# A helical minibinder on the surface of ClpS

A phenylalanine sits on a loop just ahead of a helix in ClpS, the bacterial adapter protein of the ATP-dependent Clp protease. Both helices of a 67-residue minibinder gather around its ring.

Target sequence: MAETAEPLIAPAPTRDEQTDPRDKLEPGYLVICWNDPVNFMQYVTHVFQQVFGWAKERAEKHMLEVHQKGKSVLTRESFEKAEHYVHQLQSYSLHATMEPDR

Starting binder sequence: SEEKKRIRKELKKWQKQFDKQIVERMMEIEQDEGLSEKEKVREKKRFIRESYKKYQKTLKKFLKLLQ

Folding the sequences together gives this model.
């Protein structure tokens, strides 16, 4: 009675690692958090954990990228989901934007 | 000058304290069993907006001292 059917997805032949067929189906949208002069490092970490459900270590990594590099790409999502994340981050007074991934 | 060095040190100390106090209040709101989840989100958003306003007022005072 055990049912074990794992869908075996045969990958498209990869001629080059930069060309993934799924990357051509629809554009993804990057969710970006930008640094600002307020520099609330602990608060930013907290918001990233709240919005994305990240463990503290992952949230801290992105917070440090914002602080040290001026911005961090937090995730890549469909238009609608990226827009949702940007609005949530902005509601917590973070400087967040989205842009097409290309 | 030595006075401006002292003022910059006080500013950094205050910025860290302010940041800590924001997170502490956020956690208090998150743990408040008297609030619904929607009320918690609303109160956190209200609190952070007001905190940025308070922060900017105090920051302006520090910046005037450093001119």
């Amino acid at each position: 009675m055990a049912e074990t059917a794992e869908p075996l997805i045969a990958p498209a032949p990869t001629r080059d690692e930069q060309t993934d067929p799924r990357d051509k189906l629809e554009p993804g949208y990057l969710v970006i958090c930008w640094n600002d002069p307020v520099n609330f490092m602990q608060y930013v970490t907290h918001v990233f954990q709240q919005v994305f459900g990240w463990a503290k270590e992952r949230a801290e990594k992105h917070m440090l990228e914002v602080h040290q590099k001026g911005k961090s790409v937090l995730t890549r999502e469909s238009f609608e989901k990226a827009e949702h994340y940007v609005h949530q981050l902005q509601s917590y007074s973070l400087h967040a934007t989205m842009e097409p991934d290309r | 000058s030595e006075e401006k060095k002292r003022i910059r040190k006080e500013l950094k100390k205050w910025q860290k304290q302010f940041d800590k106090q924001i997170v502490e209040r956020m956690m208090e709101i998150e743990q408040d069993e008297g609030l619904s989840e929607k009320e918690k989100v609303r109160e956190k958003k209200r609190f952070i907006r007001e905190s940025y306003k308070k922060y900017q007022k105090t920051l302006k005072k520090f910046l005037k001292l450093l001119q």

Nothing here is measured in the lab: the structures are computed, and each effect is judged from a prediction model's score for the interface.

That ring is target Phe40. The binder's first helix meets it with Phe18, Asp19 and Ile22, then runs past target Tyr43 toward His46 and Gln50. The second helix returns across target Ser91, Tyr92 and Ser93, and lays its own Tyr52 and Tyr55 against target Val38 and Phe40.

## The start of the target helix and the Tyr92 edge

The first step, D19T/Y52W, is far inferior to the starting design by the score. Binder Asp19 originally hydrogen bonds to the backbone of target Met41, Gln42 and Tyr43, in the first turn of a helix, where free amides suit a carboxylate. Threonine lacks that charge, and tryptophan adds bulk beside target Val38 and Phe40. The model cannot place the variant reliably, and either mutation could be responsible.

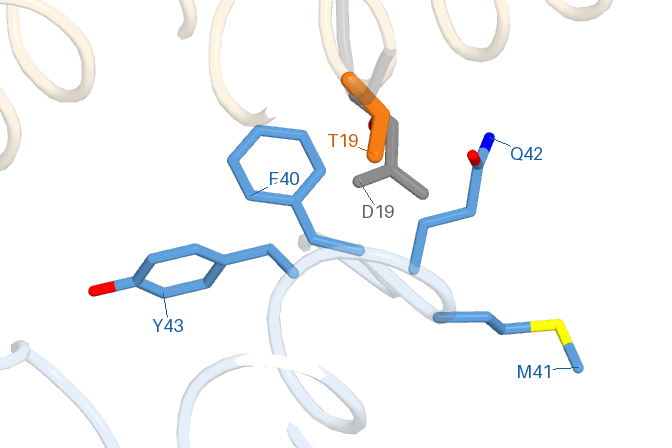
D19T laid onto the earlier pose beside target Phe40, Met41, Gln42 and Tyr43, with the old side chain gray, the new one orange and target residues blue. Throughout, dashed lines are the polar contacts of just the one model drawn; the text goes by what most predictions agree on, which may be fewer bonds.

With K44I, again on the starting design, predicted affinity decreases sharply. Binder Lys44 rests against target Tyr92, and isoleucine looks like a reasonable partner for that ring. Yet no dependable pose emerges, and the contacts do not explain why.

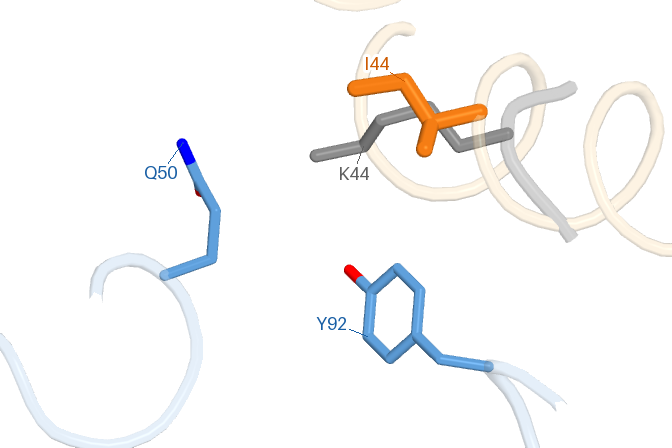
K44I near target Gln50 and Tyr92.

D19H/I22L underperforms badly in silico. Histidine puts a bulky, mostly neutral ring where the carboxylate meets the target backbone, while leucine reshapes a side chain that fits against target Phe40 and Tyr43. The docking becomes uncertain, and the two effects cannot be separated.

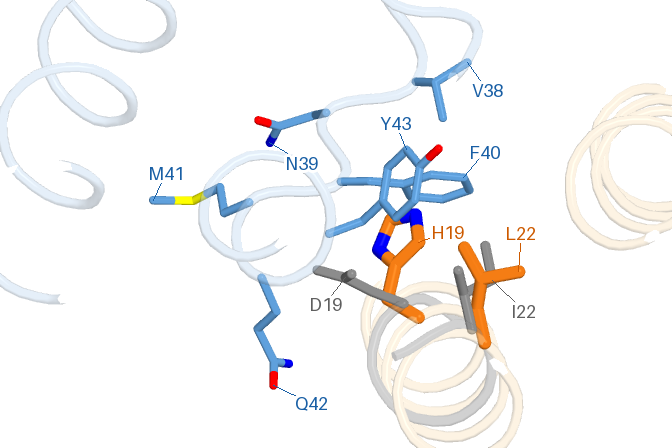
D19H/I22L laid onto the earlier pose, with target Val38 through Tyr43.

D19E alone is predicted to diminish binding greatly. Glutamate keeps the charge and adds only a methylene, but the model no longer settles on a pose. The inference is that the backbone hydrogen bonds depend on reach as well as charge.

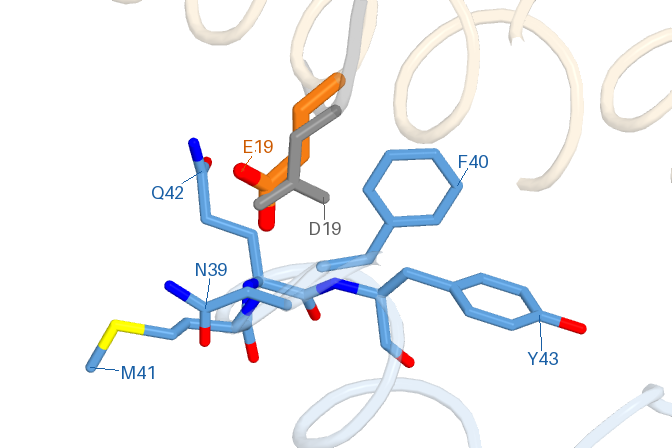
D19E laid onto the earlier pose, with target Asn39 through Tyr43.

D19Y/Y52I is also far inferior by the score, so the starting design stays. The binder gives up both its carboxylate at the helix start and an aromatic ring against target Val38 and Phe40. Either loss might account for its uncertain placement.

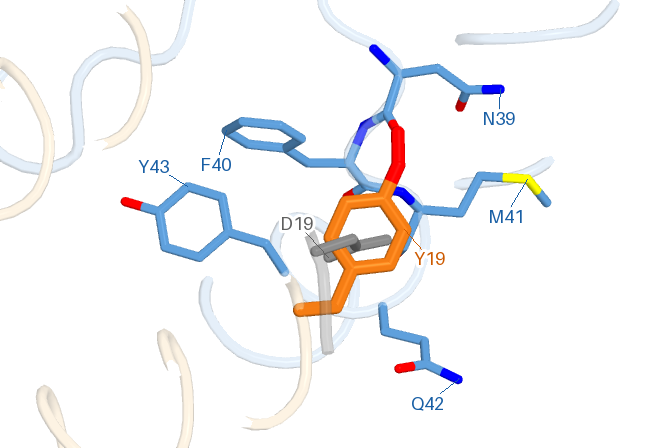
D19Y beside target Asn39 through Tyr43.

## Around Tyr43

M26V is predicted to boost binding greatly and gives the new best design so far. Binder Met26 touches only target Tyr43, whereas Val26 touches both Tyr43 and Tyr92. Nearby, binder Glu30 trades its hydrogen bond to target Gln50 for one to Tyr92 and settles against His46 and Tyr92, while binder Tyr52 loses contact with target Phe40. The shorter side chain probably lets this end of the helix sit closer.

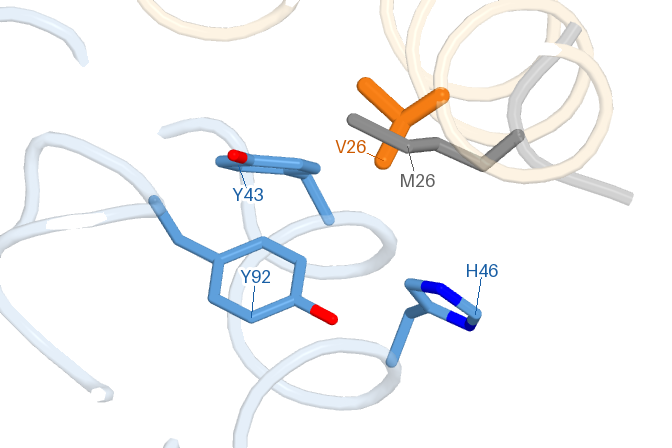
M26V among target Tyr43, His46 and Tyr92.

D19E, now on the Val26 design, underperforms it by a wide margin in silico. This time there is a pose to inspect. Glu19 still hydrogen bonds to the backbone of target Met41 and Gln42 but misses Tyr43, and binder Glu30 loses its packing against target His46 and Gln50. The extra length seems to disturb the seating several turns away.

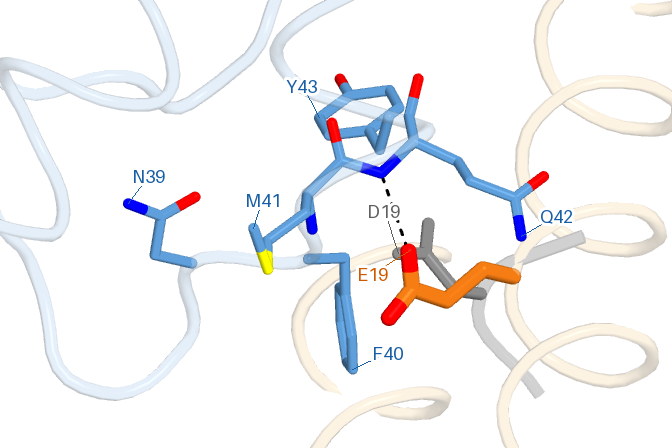
D19E with target Asn39, Phe40, Met41, Gln42 and Tyr43.

## Along the binder's second helix

V41H/Y55M, also on the Val26 design, brings a steep decrease in predicted affinity. Binder Val41 lies against target Ser91, and binder Tyr55 covers target Val38 and Phe40. The mutations thus alter both ends of this helix's footprint, adding a polar ring at one and removing an aromatic face at the other. Neither can be singled out for the unreliable pose that results.

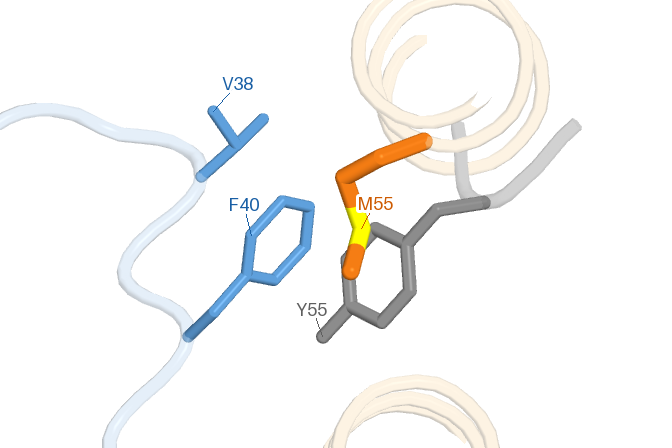
Y55M beside target Val38 and Phe40.

V26E/I48T is far inferior by the score. Binder Val26 and Ile48 approach target Tyr43 from different helices, with Ile48 also reaching target Ser93. A carboxylate and a hydroxyl would probably be costly to bury in this nonpolar contact, and the model finds no convincing arrangement.

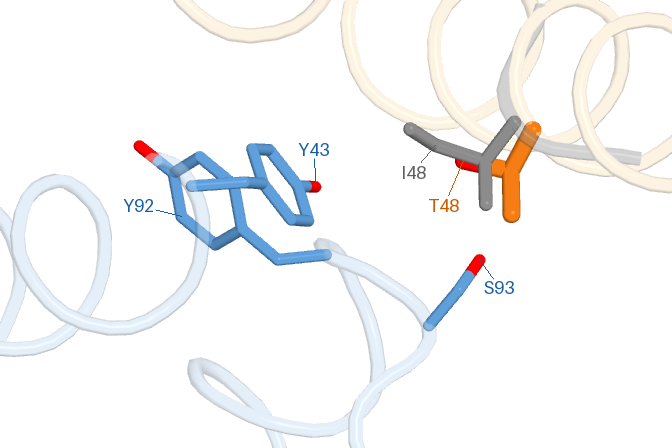
I48T laid onto the earlier pose, with target Tyr43, Tyr92 and Ser93.

Y55L/Q56M is predicted to diminish binding severely. Binder Gln56 only grazes target Val38, so the loss of the Tyr55 ring over target Val38 and Phe40 is the likelier reason the pose becomes uncertain. That fits the step containing Y55M, although neither changes the tyrosine alone.

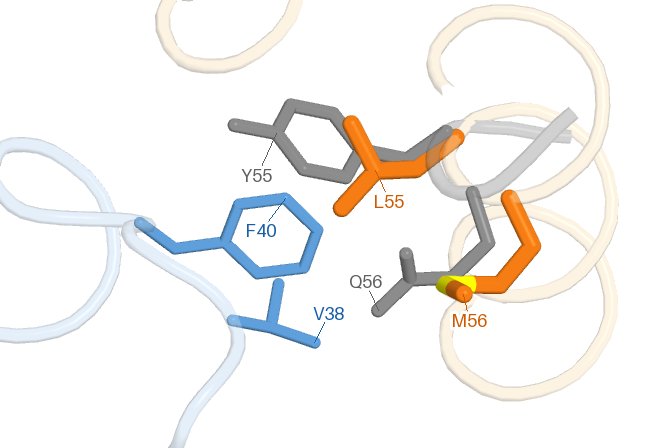
Y55L/Q56M beside target Val38 and Phe40.

## The rim: His46, Asp36 and Tyr92

M27F underperforms the Val26 design in silico. Binder Met27 lies against target His46, but phenylalanine only brushes it, and binder Glu30 loses its packing there too. A flexible chain may follow this surface more easily than a rigid ring.

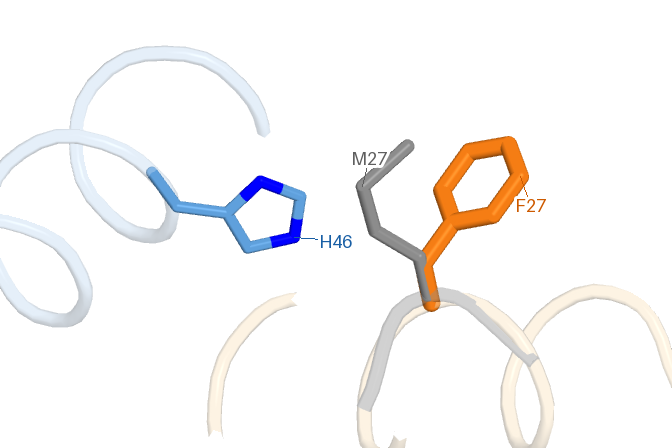
M27F next to target His46.

With F18L/Y52K, predicted affinity increases, and both mutations are carried forward. Leu18 keeps the contact with target Phe40. Lys52 forms a salt bridge with target Asp36 while its aliphatic stem lies along Val38 and Phe40. Binder Ser51 also reaches target Phe40, though binder Glu30 loses packing against target His46. The new charge pair is an attractive explanation, but this step does not isolate it.

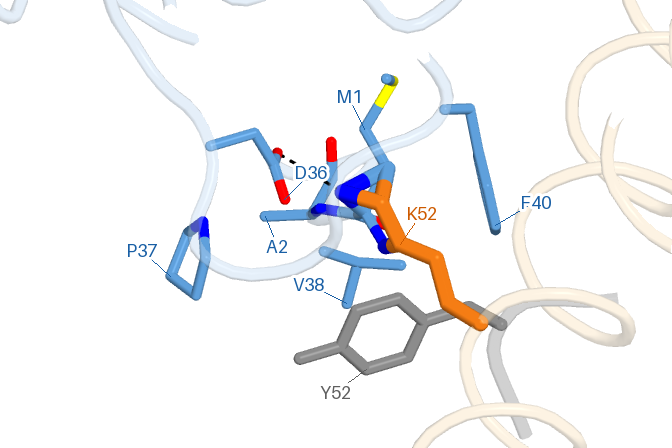
Y52K with target Asp36, Pro37, Val38 and Phe40, as well as Met1 and Ala2.

K44E is far inferior to this new best design so far by the score. Where the lysine lies against target Tyr92, glutamate hardly reaches it. A shorter nonpolar stem ending in a negative charge is plausibly a poor partner for the ring.

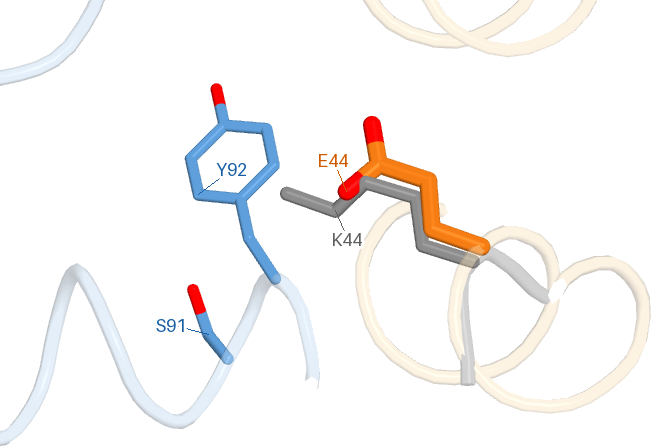
K44E near target Ser91 and Tyr92.

L18F/K44I outperforms the best design so far in silico and replaces it. Phe18 returns to target Phe40, and Ile44 offers target Tyr92 a wholly nonpolar surface. Binder Glu30 regains its packing against target His46, while binder Ser51 leaves target Phe40. Credit cannot be divided between the mutations. Since K44I is strongly unfavorable in the starting design, its effect appears to depend on context, perhaps on Val26 sharing the same target tyrosine.

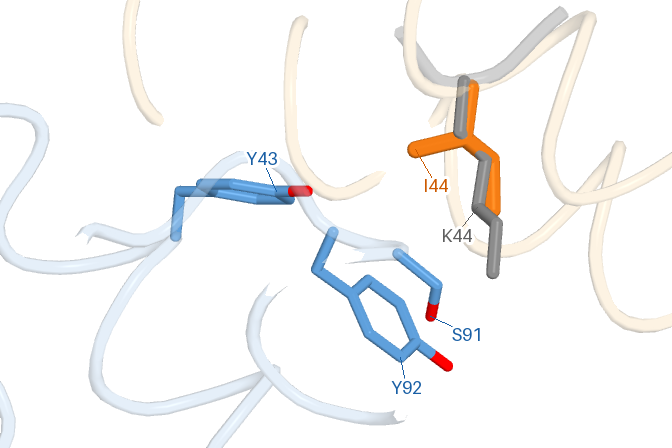
K44I among target Tyr43, Ser91 and Tyr92.

## Along the binder's first helix

D19L/E30H, made on the Ile44 design, sharply decreases predicted affinity. Leucine still touches target Phe40 and Gln42 and now reaches His46, but its side chain cannot hydrogen bond to the backbone. His30 lacks the glutamate's hydrogen bonds to target His46 and Tyr92 and meets Ser91 instead. The whole binder shifts, pulling its Phe18 off target Phe40 and breaking a backbone hydrogen bond from its Lys16 to target Gln42.

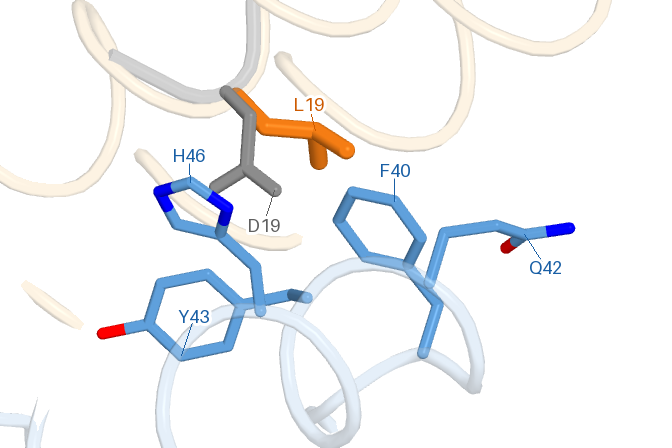
D19L with the old binder laid onto the new pose, beside target Phe40, Gln42, Tyr43 and His46.

V26M/M27E underperforms heavily in silico. Met26 reaches target Tyr43, His46 and Tyr92, and Glu27 still touches His46, but binder Glu30 loses its packing against target His46 and Gln50. A long residue at position 26 may prop the helix away, in line with the earlier M26V result, though the new charge at 27 could also contribute.

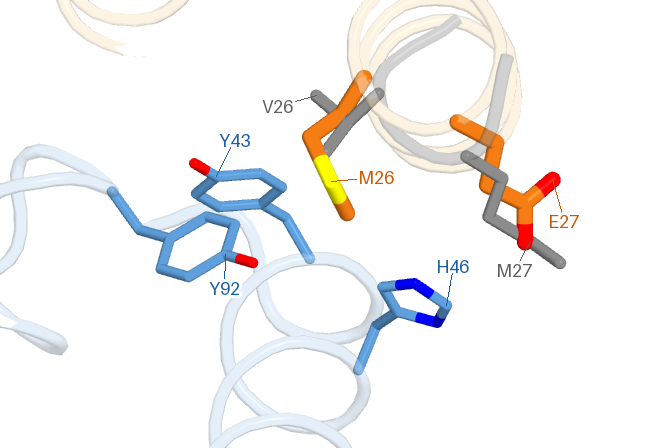
V26M/M27E with target Tyr43, His46 and Tyr92.

D19M/E30W is predicted to diminish binding greatly and is not kept. Methionine spreads over target Phe40, Gln42, Tyr43 and His46 without the backbone hydrogen bonds, and tryptophan finds no steady partner. The pose shifts, again separating binder Lys16 from target Gln42 and binder Phe18 from target Phe40. Nonpolar bulk apparently cannot replace the directional contacts of this pair of carboxylates.

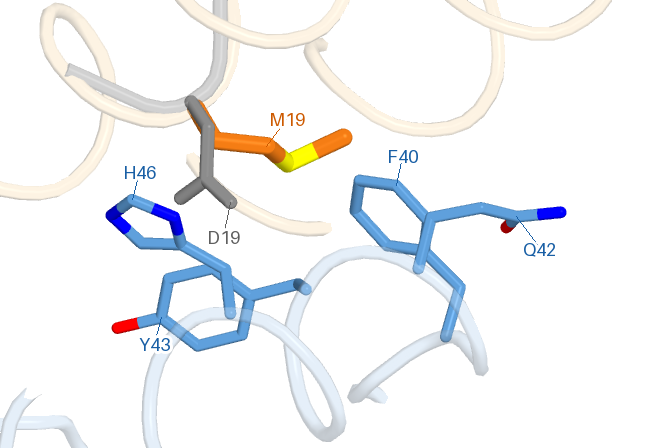
D19M with the old binder laid onto the new pose, beside target Phe40, Gln42, Tyr43 and His46.

## The whole interface

The best design overall comes from the L18F/K44I step and differs from the start by M26V/K44I/Y52K. It is far superior to the start by the score, and its interface is predicted with confidence.

Final binder sequence: SEEKKRIRKELKKWQKQFDKQIVERVMEIEQDEGLSEKEKVREIKRFIRESKKKYQKTLKKFLKLLQ

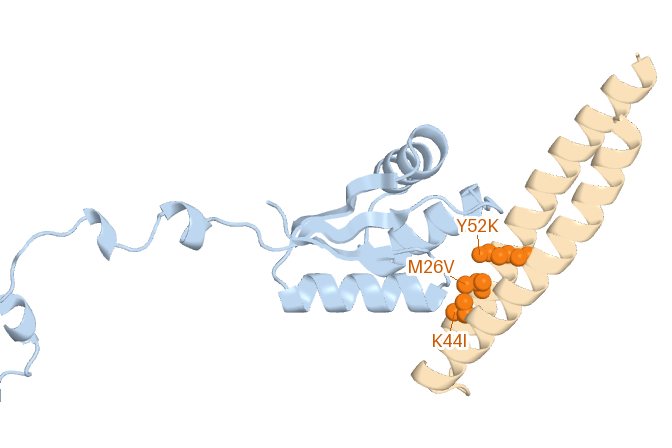
The final complex, with the target pale blue, the binder pale orange and the side chains that differ from the start as orange spheres.

The predictions most consistently favor aspartate at binder position 19, facing the backbone of target Met41, Gln42 and Tyr43. Every variant that replaces it scores far lower, even with glutamate. They also favor a compact valine at 26 against target Tyr43 and Tyr92, a flexible methionine at 27 against target His46 and, on less direct evidence, a glutamate at 30 that hydrogen bonds to target His46 and Tyr92.

Elsewhere the evidence comes mostly from paired mutations. The favored binder keeps Ile22 and Ile48 against target Tyr43, a hydrophobic residue at 18 against target Phe40, and Tyr55 over target Val38 and Phe40. Its Lys52 lies along that same loop and pairs with target Asp36. Position 44 needs an aliphatic surface for target Tyr92, with isoleucine suitable only in the later background. The changes to avoid are a longer or uncharged side chain at 19, extra length or charge at 26, phenylalanine at 27, glutamate at 44 and, probably, loss of the aromatic ring at 55.